Q: The target is rodent Liprin-alpha-3-like, possibly just one domain of it: MTVVKRQAQSPGGVSSEVEVLKALKSLFEHHKALDEKVRERLRMALERVAVLEEELELSNQETLNLRDQLSRRRSGLEEQGKDGDGQTLANGLGPGGDSNRRTAELEEALERQRAEVCQLRERLAVLCRQMSQLEEELGTAHRELGKAEEANSKLQRDLKEVRLEPLEGCP

The starting minibinder is: MSRRYARRSLRLYRRLRSLLQQLIRSARRSGSSRRFLRELEELVEEVEMMAEFAREDIEIFERIRDS

Structure prediction before any mutation:
């Protein structure tokens, strides 16, 4: 009756293995759930950034277009005043009201475009901060992994101590 | 930012995989049960899947930023 009736299950070997496996499974499941949530949010944020960047580019192009239209209109109005000889052209060449109204409409459109650009940039900044917060959540998982690495090292050391006493010639 | 997250996530899963493989080797030398080894091996497969997802995210994020 020499088979070890060790104080049964007393060794940390099997119990430590079960506890380490449990800790590793818990770490992975917690991180997997966090990562699935973070990945989905990150993908959604990146898709929104791409849409916003395209909208911003189009809005910037429209802003430049409006500025060019305003510049040509203002130059044309000044040139017409000079060329007008002071007679009919200077005096109200046609609908001066329509020309001033068009200019005011362009100025209002330009202001709306500038506001839109500002809003788009602010929304991009918010998304960037949200993405940074997600990265910080991942940093917590790295700290938890460090604990699992320590537990694994302890288990491996405990296992080696049980085997440490085989003689060198132990075959 | 998004590339940093995906690369950090990939590194996390690679470290976890390395830890699990190290534990598997140690457990085999110690004569651990077949069930314990199988559970570790299944966990490695899940970690490798998550690492692959992170690698794919890196490619996606680089493509988006290059546009």
């Amino acid at each position: 009756m020499t088979v070890v009736k060790r104080q049964a299950q007393s060794p940390g070997g099997v119990s430590s293995e079960v506890e380490v496996l449990k800790a590793l499974k818990s770490l992975f499941e917690h991180h997997k759930a966090l990562d699935e949530k973070v990945r989905e949010r990150l993908r959604m944020a990146l898709e929104r950034v791409a849409v916003l960047e395209e909208e911003l580019e189009l809005s910037n192009q429209e802003t430049l277009n409006l500025r060019d239209q305003l510049s040509r209109r203002r130059s044309g109005l000044e040139e017409q005043g000079k060329d007008g000889d002071g007679q009919t052209l200077a005096n109200g060449l046609g609908p001066g009201g329509d020309s001033n109204r068009r200019t005011a409409e362009l100025e209002e459109a330009l202001e709306r475009q500038r506001a839109e650009v500002c809003q788009l940039r602010e929304r991009l900044a918010v998304l960037c901060r949200q993405m940074s917060q997600l990265e910080e959540e991942l940093g917590t998982a790295h700290r938890e992994l460090g604990k699992a690495e320590e537990a694994n090292s302890k288990l491996q050391r405990d296992l080696k101590e049980v085997r440490l006493e085989p003689l060198e010639g132990c075959p | 930012m998004s590339r940093r997250y995906a690369r950090r996530s990939l590194r996390l899963y690679r470290r976890l995989r390395s830890l699990l493989q190290q534990l598997i080797r140690s457990a085999r030398r110690s004569g651990s049960s077949r069930r314990f080894l199988r559970e570790l091996e299944e966990l490695v497969e899940e970690v490798e899947m998550m690492a692959e997802f992170a690698r794919e995210d890196i490619e996606i994020f680089e493509r988006i930023r290059d546009s």

A: All structures and binding outcomes here are computed predictions, not laboratory measurements.

Q: The first round changes the binder's R to D at position 15, L to I at 43 and E to D at 46. What happens?

A: R15 touches target L145 and forms a salt bridge with E149, while L43 and E46 lie against target F28. Predicted affinity probably falls, so the starting design stays the parent. I43 and D46 keep contact with F28, but D15 has no steady partner. The likeliest cost is replacing a positive charge with a negative one near E149.

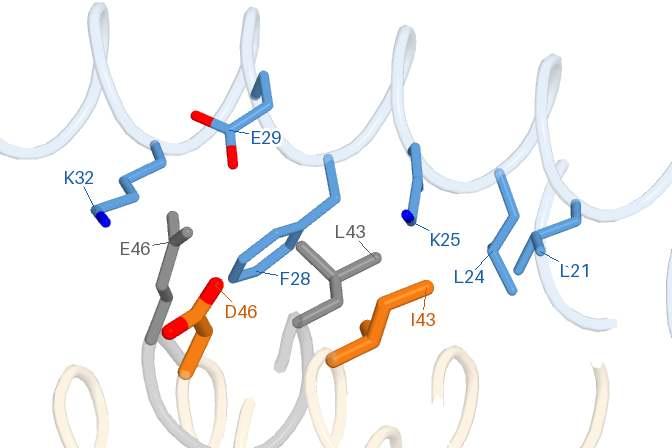
L to I at 43 and E to D at 46 near target K25 and F28, with old side chains gray, new ones orange and target residues blue. In every panel, a dashed line is a polar contact in that particular model; some don't hold up in repeat predictions, and the text doesn't count them.

Q: What about L to G at position 12 and M to S at 50?

A: L12, in the first helix, touches target A141, H142 and L145; M50, in the second, touches target F28, K32 and D35. Predicted affinity rises, and this becomes the parent. G12 only grazes the target, and S50 retains F28. Smaller residues may let the helices settle better, though neither mutation is tested alone.

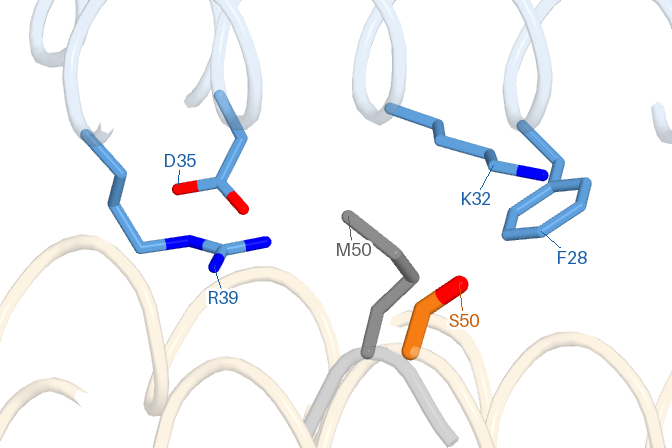
M to S at 50, beside target F28, K32 and D35.

Q: And R to L at position 3, Y to I at 5 and S to M at 9?

A: R3 has no steady contact, while Y5 and S9 both hydrogen-bond to target D35. Predicted affinity is about level, and the parent stays. I5 meets target V38, M131 and E135, and M9 packs around target L34 and L138. Added packing may offset the lost hydrogen bonds.

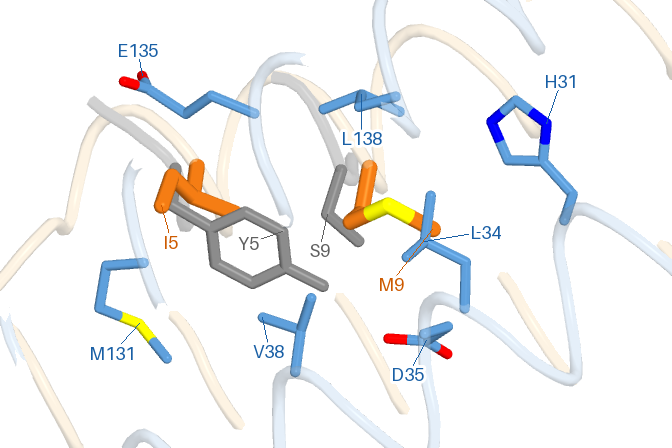
Y to I at 5 and S to M at 9, near target D35, V38 and L138.

Q: Next come R to E at position 11, L to M at 19 and S to R at 30.

A: R11 touches target H142, L19 touches target L24, E149 and N152, and S30 has no steady partner. The variant outperforms in silico and becomes the parent. E11 keeps H142, M19 adds target A148, and R30 reaches target L159 and forms a salt bridge with E17. The extra packing and charge pairing may both help.

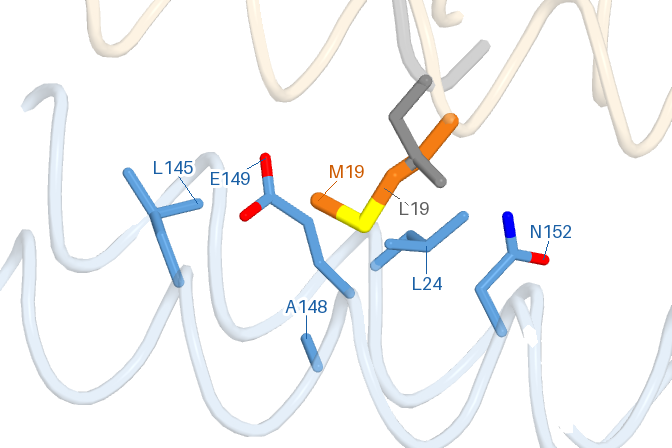
L to M at 19, among target L24, A148, E149 and N152.

Q: How do R to E at position 15, R to S at 30 and F to L at 36 fare?

A: R15 pairs with target E149, R30 with target E17, and F36 rests on target E17 and L21. This is a poorer predicted binder, so it is dropped. L36 keeps both contacts and S30 hydrogen-bonds to target R163, but E15 puts a negative charge beside E149. That repulsion is a plausible cause, consistent with the earlier aspartate.

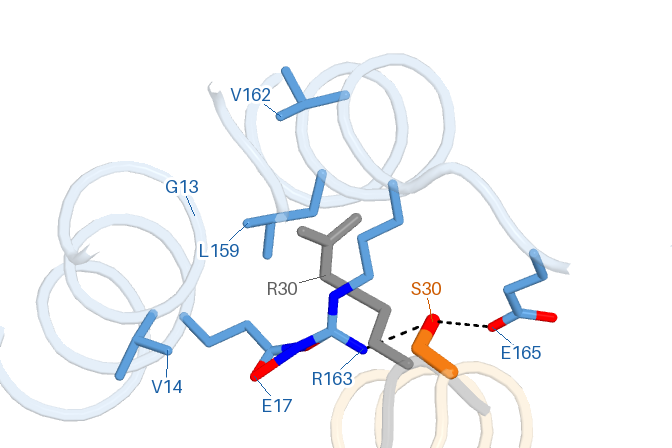
R to S at 30, near target E17, L159 and R163.

Q: What of L to H at position 16, A to D at 27 and R to V at 30?

A: L16 sits among target L27, F28, H31 and L145; binder A27 grazes target E17, and R30 pairs with it. Predicted affinity falls sharply, and the parent stays. The pose shifts, H16 loses F28 and L145, and D27 and V30 meet target R163. A polar ring probably suits the largely hydrophobic patch poorly, though the other mutations may contribute.

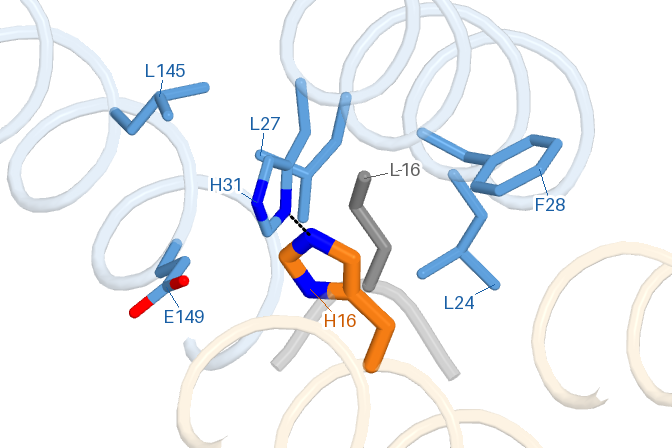
L to H at 16, among target L27, F28, H31 and L145.

Q: Then M to E at position 1, G to M at 12 and E to K at 39?

A: M1 touches target C128, G12 grazes target H31, H142 and L145, and E39 touches target L21. The variant is inferior by the score and is dropped. E1 and K39 have no steady contacts. M12 gains several, including target L27 and A148, but binder Y5 loses some packing, so bulk at 12 may disturb the fit.

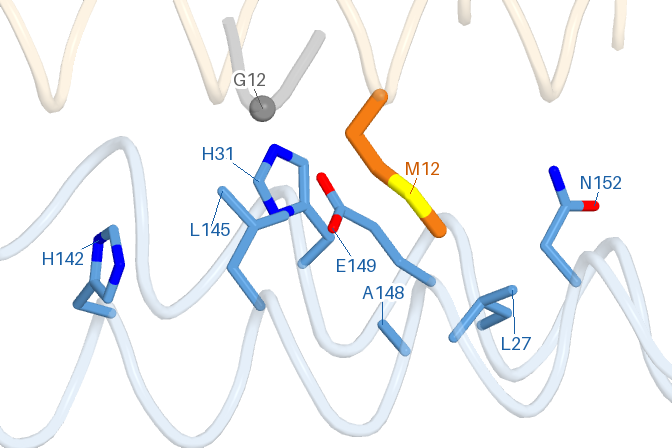
G to M at 12, near target L27, H31, L145 and A148.

Q: What follows from Y to F at position 13, R to S at 30 and I to M at 64?

A: Y13 lies against target F28, H31 and K32 and hydrogen-bonds to D35. R30 pairs with target E17, and I64 touches target L46. Predicted affinity hardly moves, leaving the parent in place. F13 keeps H31 and D35, S30 loses contact, and M64 adds target E47. The hydroxyl and the arginine seem dispensable here, perhaps offset by a regained bridge from binder E39 to target K25.

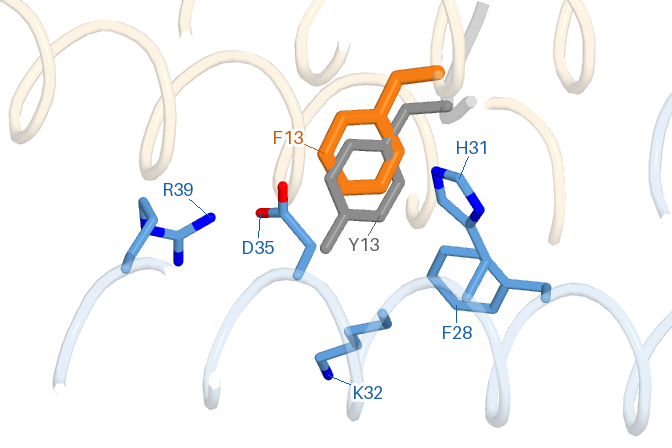
Y to F at 13, beside target F28, H31 and D35.

Q: And S to F at position 2, A to D at 54 and D to E at 57?

A: S2 grazes target L46, A54 touches target R39, and D57 pairs with target R39 and R43. The result is roughly a tie in silico, so the parent stays. F2 covers target L42 and L46, E57 pairs with R43, and D54 pairs with R39 but nears the negative target D35. Gains and costs may cancel.

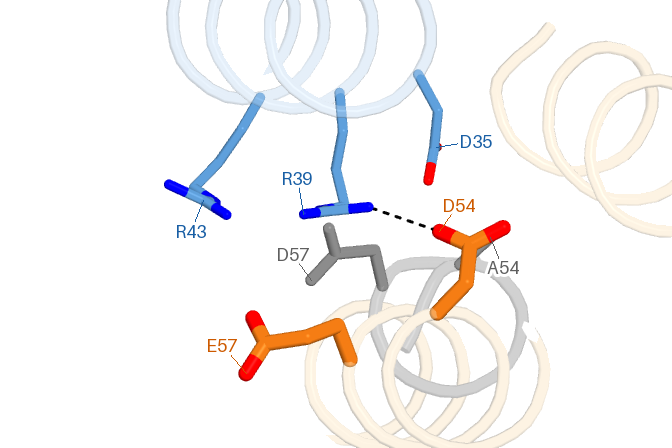
D to E at 57 and A to D at 54, near target D35, R39 and R43.

Q: How about R to Y at position 8, V to F at 47 and A to L at 54?

A: R8 touches target L138 and H142, V47 touches target F28, and A54 touches target R39. Predicted affinity decreases greatly, and the variant is dropped. No reliable pose emerges, so contacts cannot explain it. The bulkier side chains might crowd the interface.

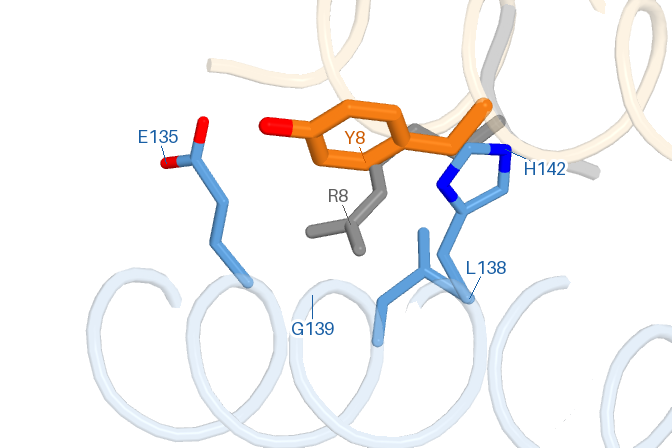
R to Y at 8, with target L138, G139 and H142.

Q: What do L to F at position 23 and F to L at 61 do?

A: L23 touches target V20, and F61 spans target R39, L42, R43 and L46. Predicted affinity is essentially unchanged, as is the parent. F23 adds target E17, L21, L24 and Q156, while L61 loses R39. Wider contact alone apparently guarantees no gain.

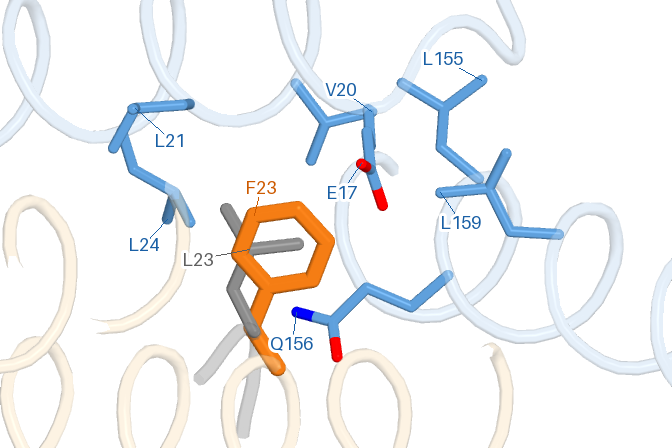
L to F at 23, among target V20, L21, L24 and Q156.

Q: Next are L to I at position 16, A to L at 27 and F to H at 36.

A: L16 occupies the patch around target F28 and L145, A27 grazes target E17, and F36 touches target E17 and L21. The variant is comparable by the score and is not kept. I16 preserves leucine's contacts, probably because it is similarly hydrophobic. Binder L27 rests on E17, while H36 has no steady partner.

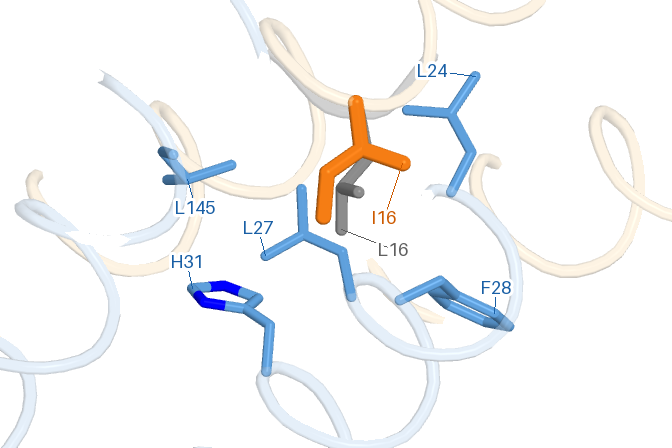
L to I at 16, among target L27, F28, H31 and L145.

Q: What about S to P at position 2, Y to I at 5 and L to A at 20?

A: S2 grazes target L46, Y5 hydrogen-bonds to target D35 amid broad packing, and L20 touches target L24. Predicted affinity increases, making this the parent. P2 rests on L46, I5 meets target L42, E135 and L138, and A20 only brushes L24. Binder M19 and L23 gain backbone hydrogen bonds with target Q156. Proline often suits a helix start, and smaller side chains may reseat the helix, but no single mutation can be credited.

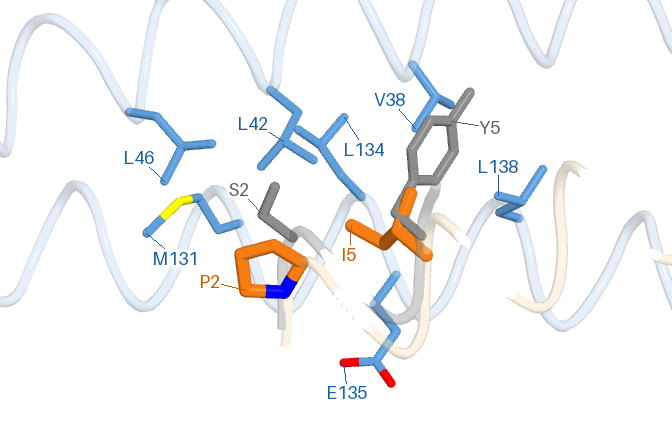
Y to I at 5 and S to P at 2, near target L42, L46 and L138.

Q: And R to M at position 8, L to I at 16 and F to Y at 61?

A: R8 now touches target L138 and G139, L16 sits by target F28 and L145, and F61 spans target R39, L42, R43 and L46. Predicted affinity holds about steady, and the parent stays. M8 meets target L138 and H142, I16 keeps its patch, and Y61 retains only R43 and L46. These look like modest trades.

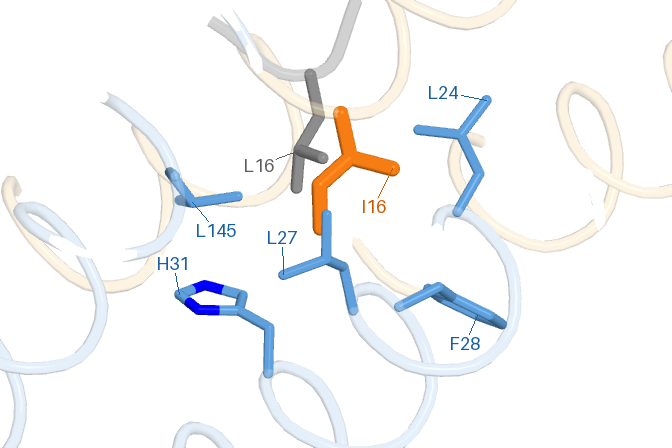
L to I at 16, beside target L27, F28 and L145.

Q: What happens with I to R at position 5, G to N at 12 and R to I at 30?

A: I5 touches target L42, E135 and L138, G12 makes only glancing contact, and R30 pairs with target E17. The variant badly underperforms in silico and is dropped. R5 loses both leucines, I30 loses the salt bridge, and N12 meets target H31, H142 and L145. Lost hydrophobic packing at 5 and renewed bulk at 12 are both plausible causes.

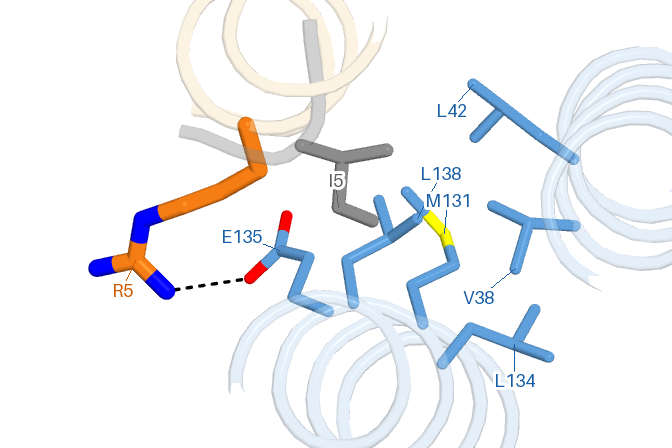
I to R at 5, near target L42, E135 and L138.

Q: What about R to M at position 8 and F to Y at 61 on their own?

A: R8 again starts on target L138 and G139, and F61 on the stretch from target R39 to L46. Predicted affinity stays similar, so neither is kept. M8 gains target H142, and Y61 holds only L46. The matching outcome with and without I16 suggests that isoleucine and leucine are interchangeable there.

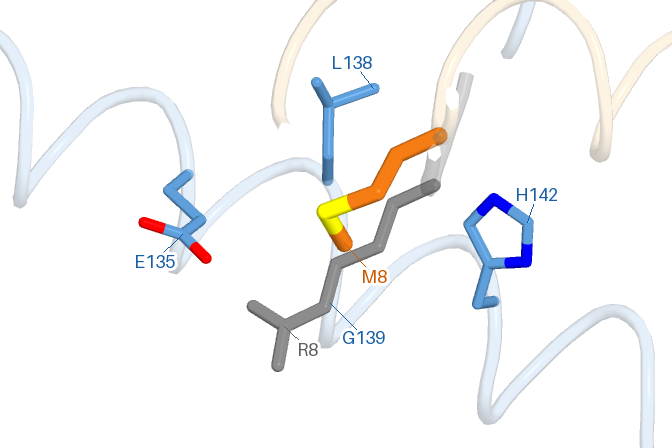
R to M at 8, beside target L138, G139 and H142.

Q: Then R to H at position 8, A to H at 27 and D to Y at 57?

A: R8 touches target L138 and G139, A27 grazes target E17, and D57 pairs with target R39. This is an about equal predicted binder, and the parent stays. Both histidines reproduce the old contacts, and Y57 lies against R39, perhaps making up for the lost salt bridge.

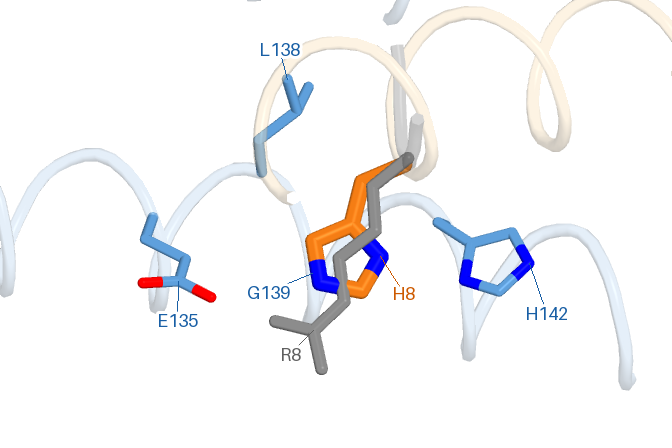
R to H at 8, near target L138 and G139.

Q: How do R to T at position 29, L to I at 40 and L to D at 43 fare?

A: R29 sits near the similarly charged target K160, L40 touches target L21, and L43 touches target L24, K25 and F28. Predicted affinity shows no clear change, so the parent remains. T29 has no steady contact, I40 keeps L21, and D43 keeps only K25. Relief from repulsion may balance lost packing.

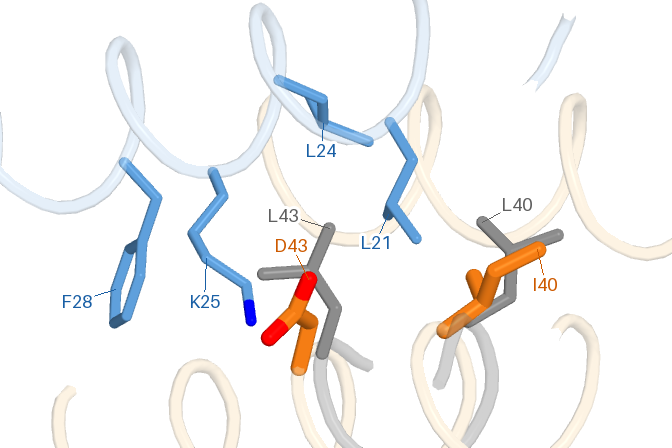
L to D at 43 and L to I at 40, near target L21, K25 and F28.

Q: And Y to S at position 13, S to D at 32 and F to L at 61?

A: Y13 touches target F28, H31, K32 and D35. S32, in the loop, hydrogen-bonds to target E17, and F61 spans target R39 to L46. The variant is far inferior by the score and is dropped, with no dependable pose to explain why. Since L61 is tolerated in an earlier round, suspicion falls on losing the ring at 13 or placing an acid near E17.

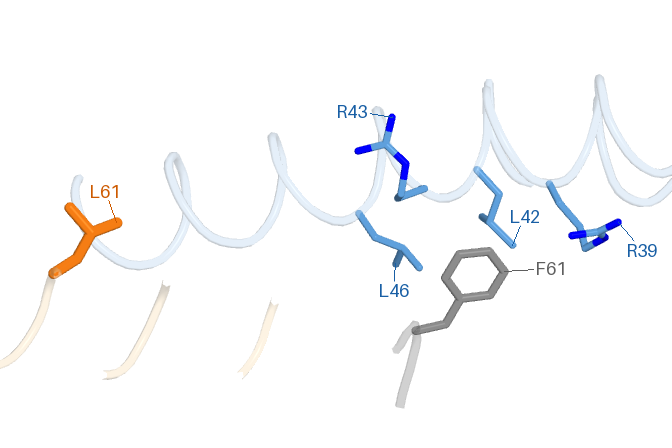
F to L at 61, laid onto the parent's pose, with target R39, L42, R43 and L46.

Q: Which design comes out best overall?

A: The parent from round thirteen, a far better predicted binder than the start, carries P2, I5, E11, G12, M19, A20, R30 and S50: MPRRIARRSLEGYRRLRSMAQQLIRSARRRGSSRRFLRELEELVEEVEMSAEFAREDIEIFERIRDS

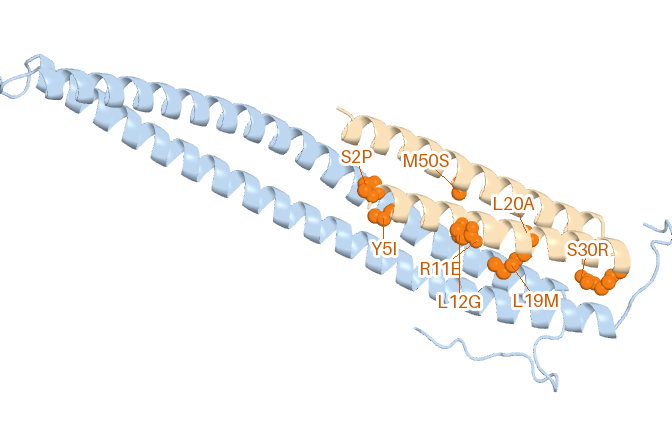
The whole final complex, with the target pale blue, the binder pale orange and side chains that differ from the start as orange spheres.

Q: What does this target want from a binder?

A: The mutations come in groups, so these preferences are inferences. On the binder's first helix, the predictions favor leucine or isoleucine at 16 against target F28 and L145, an aromatic ring at 13 near target H31, and arginine at 15 opposite target E149. They also favor isoleucine or tyrosine at 5 by target L42 and L138, glycine at 12, and methionine at 19 by target L24 and N152. Binder R30 and S32 complement target E17, though R30 can be replaced.

The second helix covers target L21, F28, R39 and L46 and tolerates more variety, with small S50 present in the best design. The predictions argue against acids at 15, histidine at 16, arginine at 5 and bulk at 12. They also disfavor enlarging 47 and 54 alongside tyrosine at 8, and removing the ring at 13 while adding an acid at 32.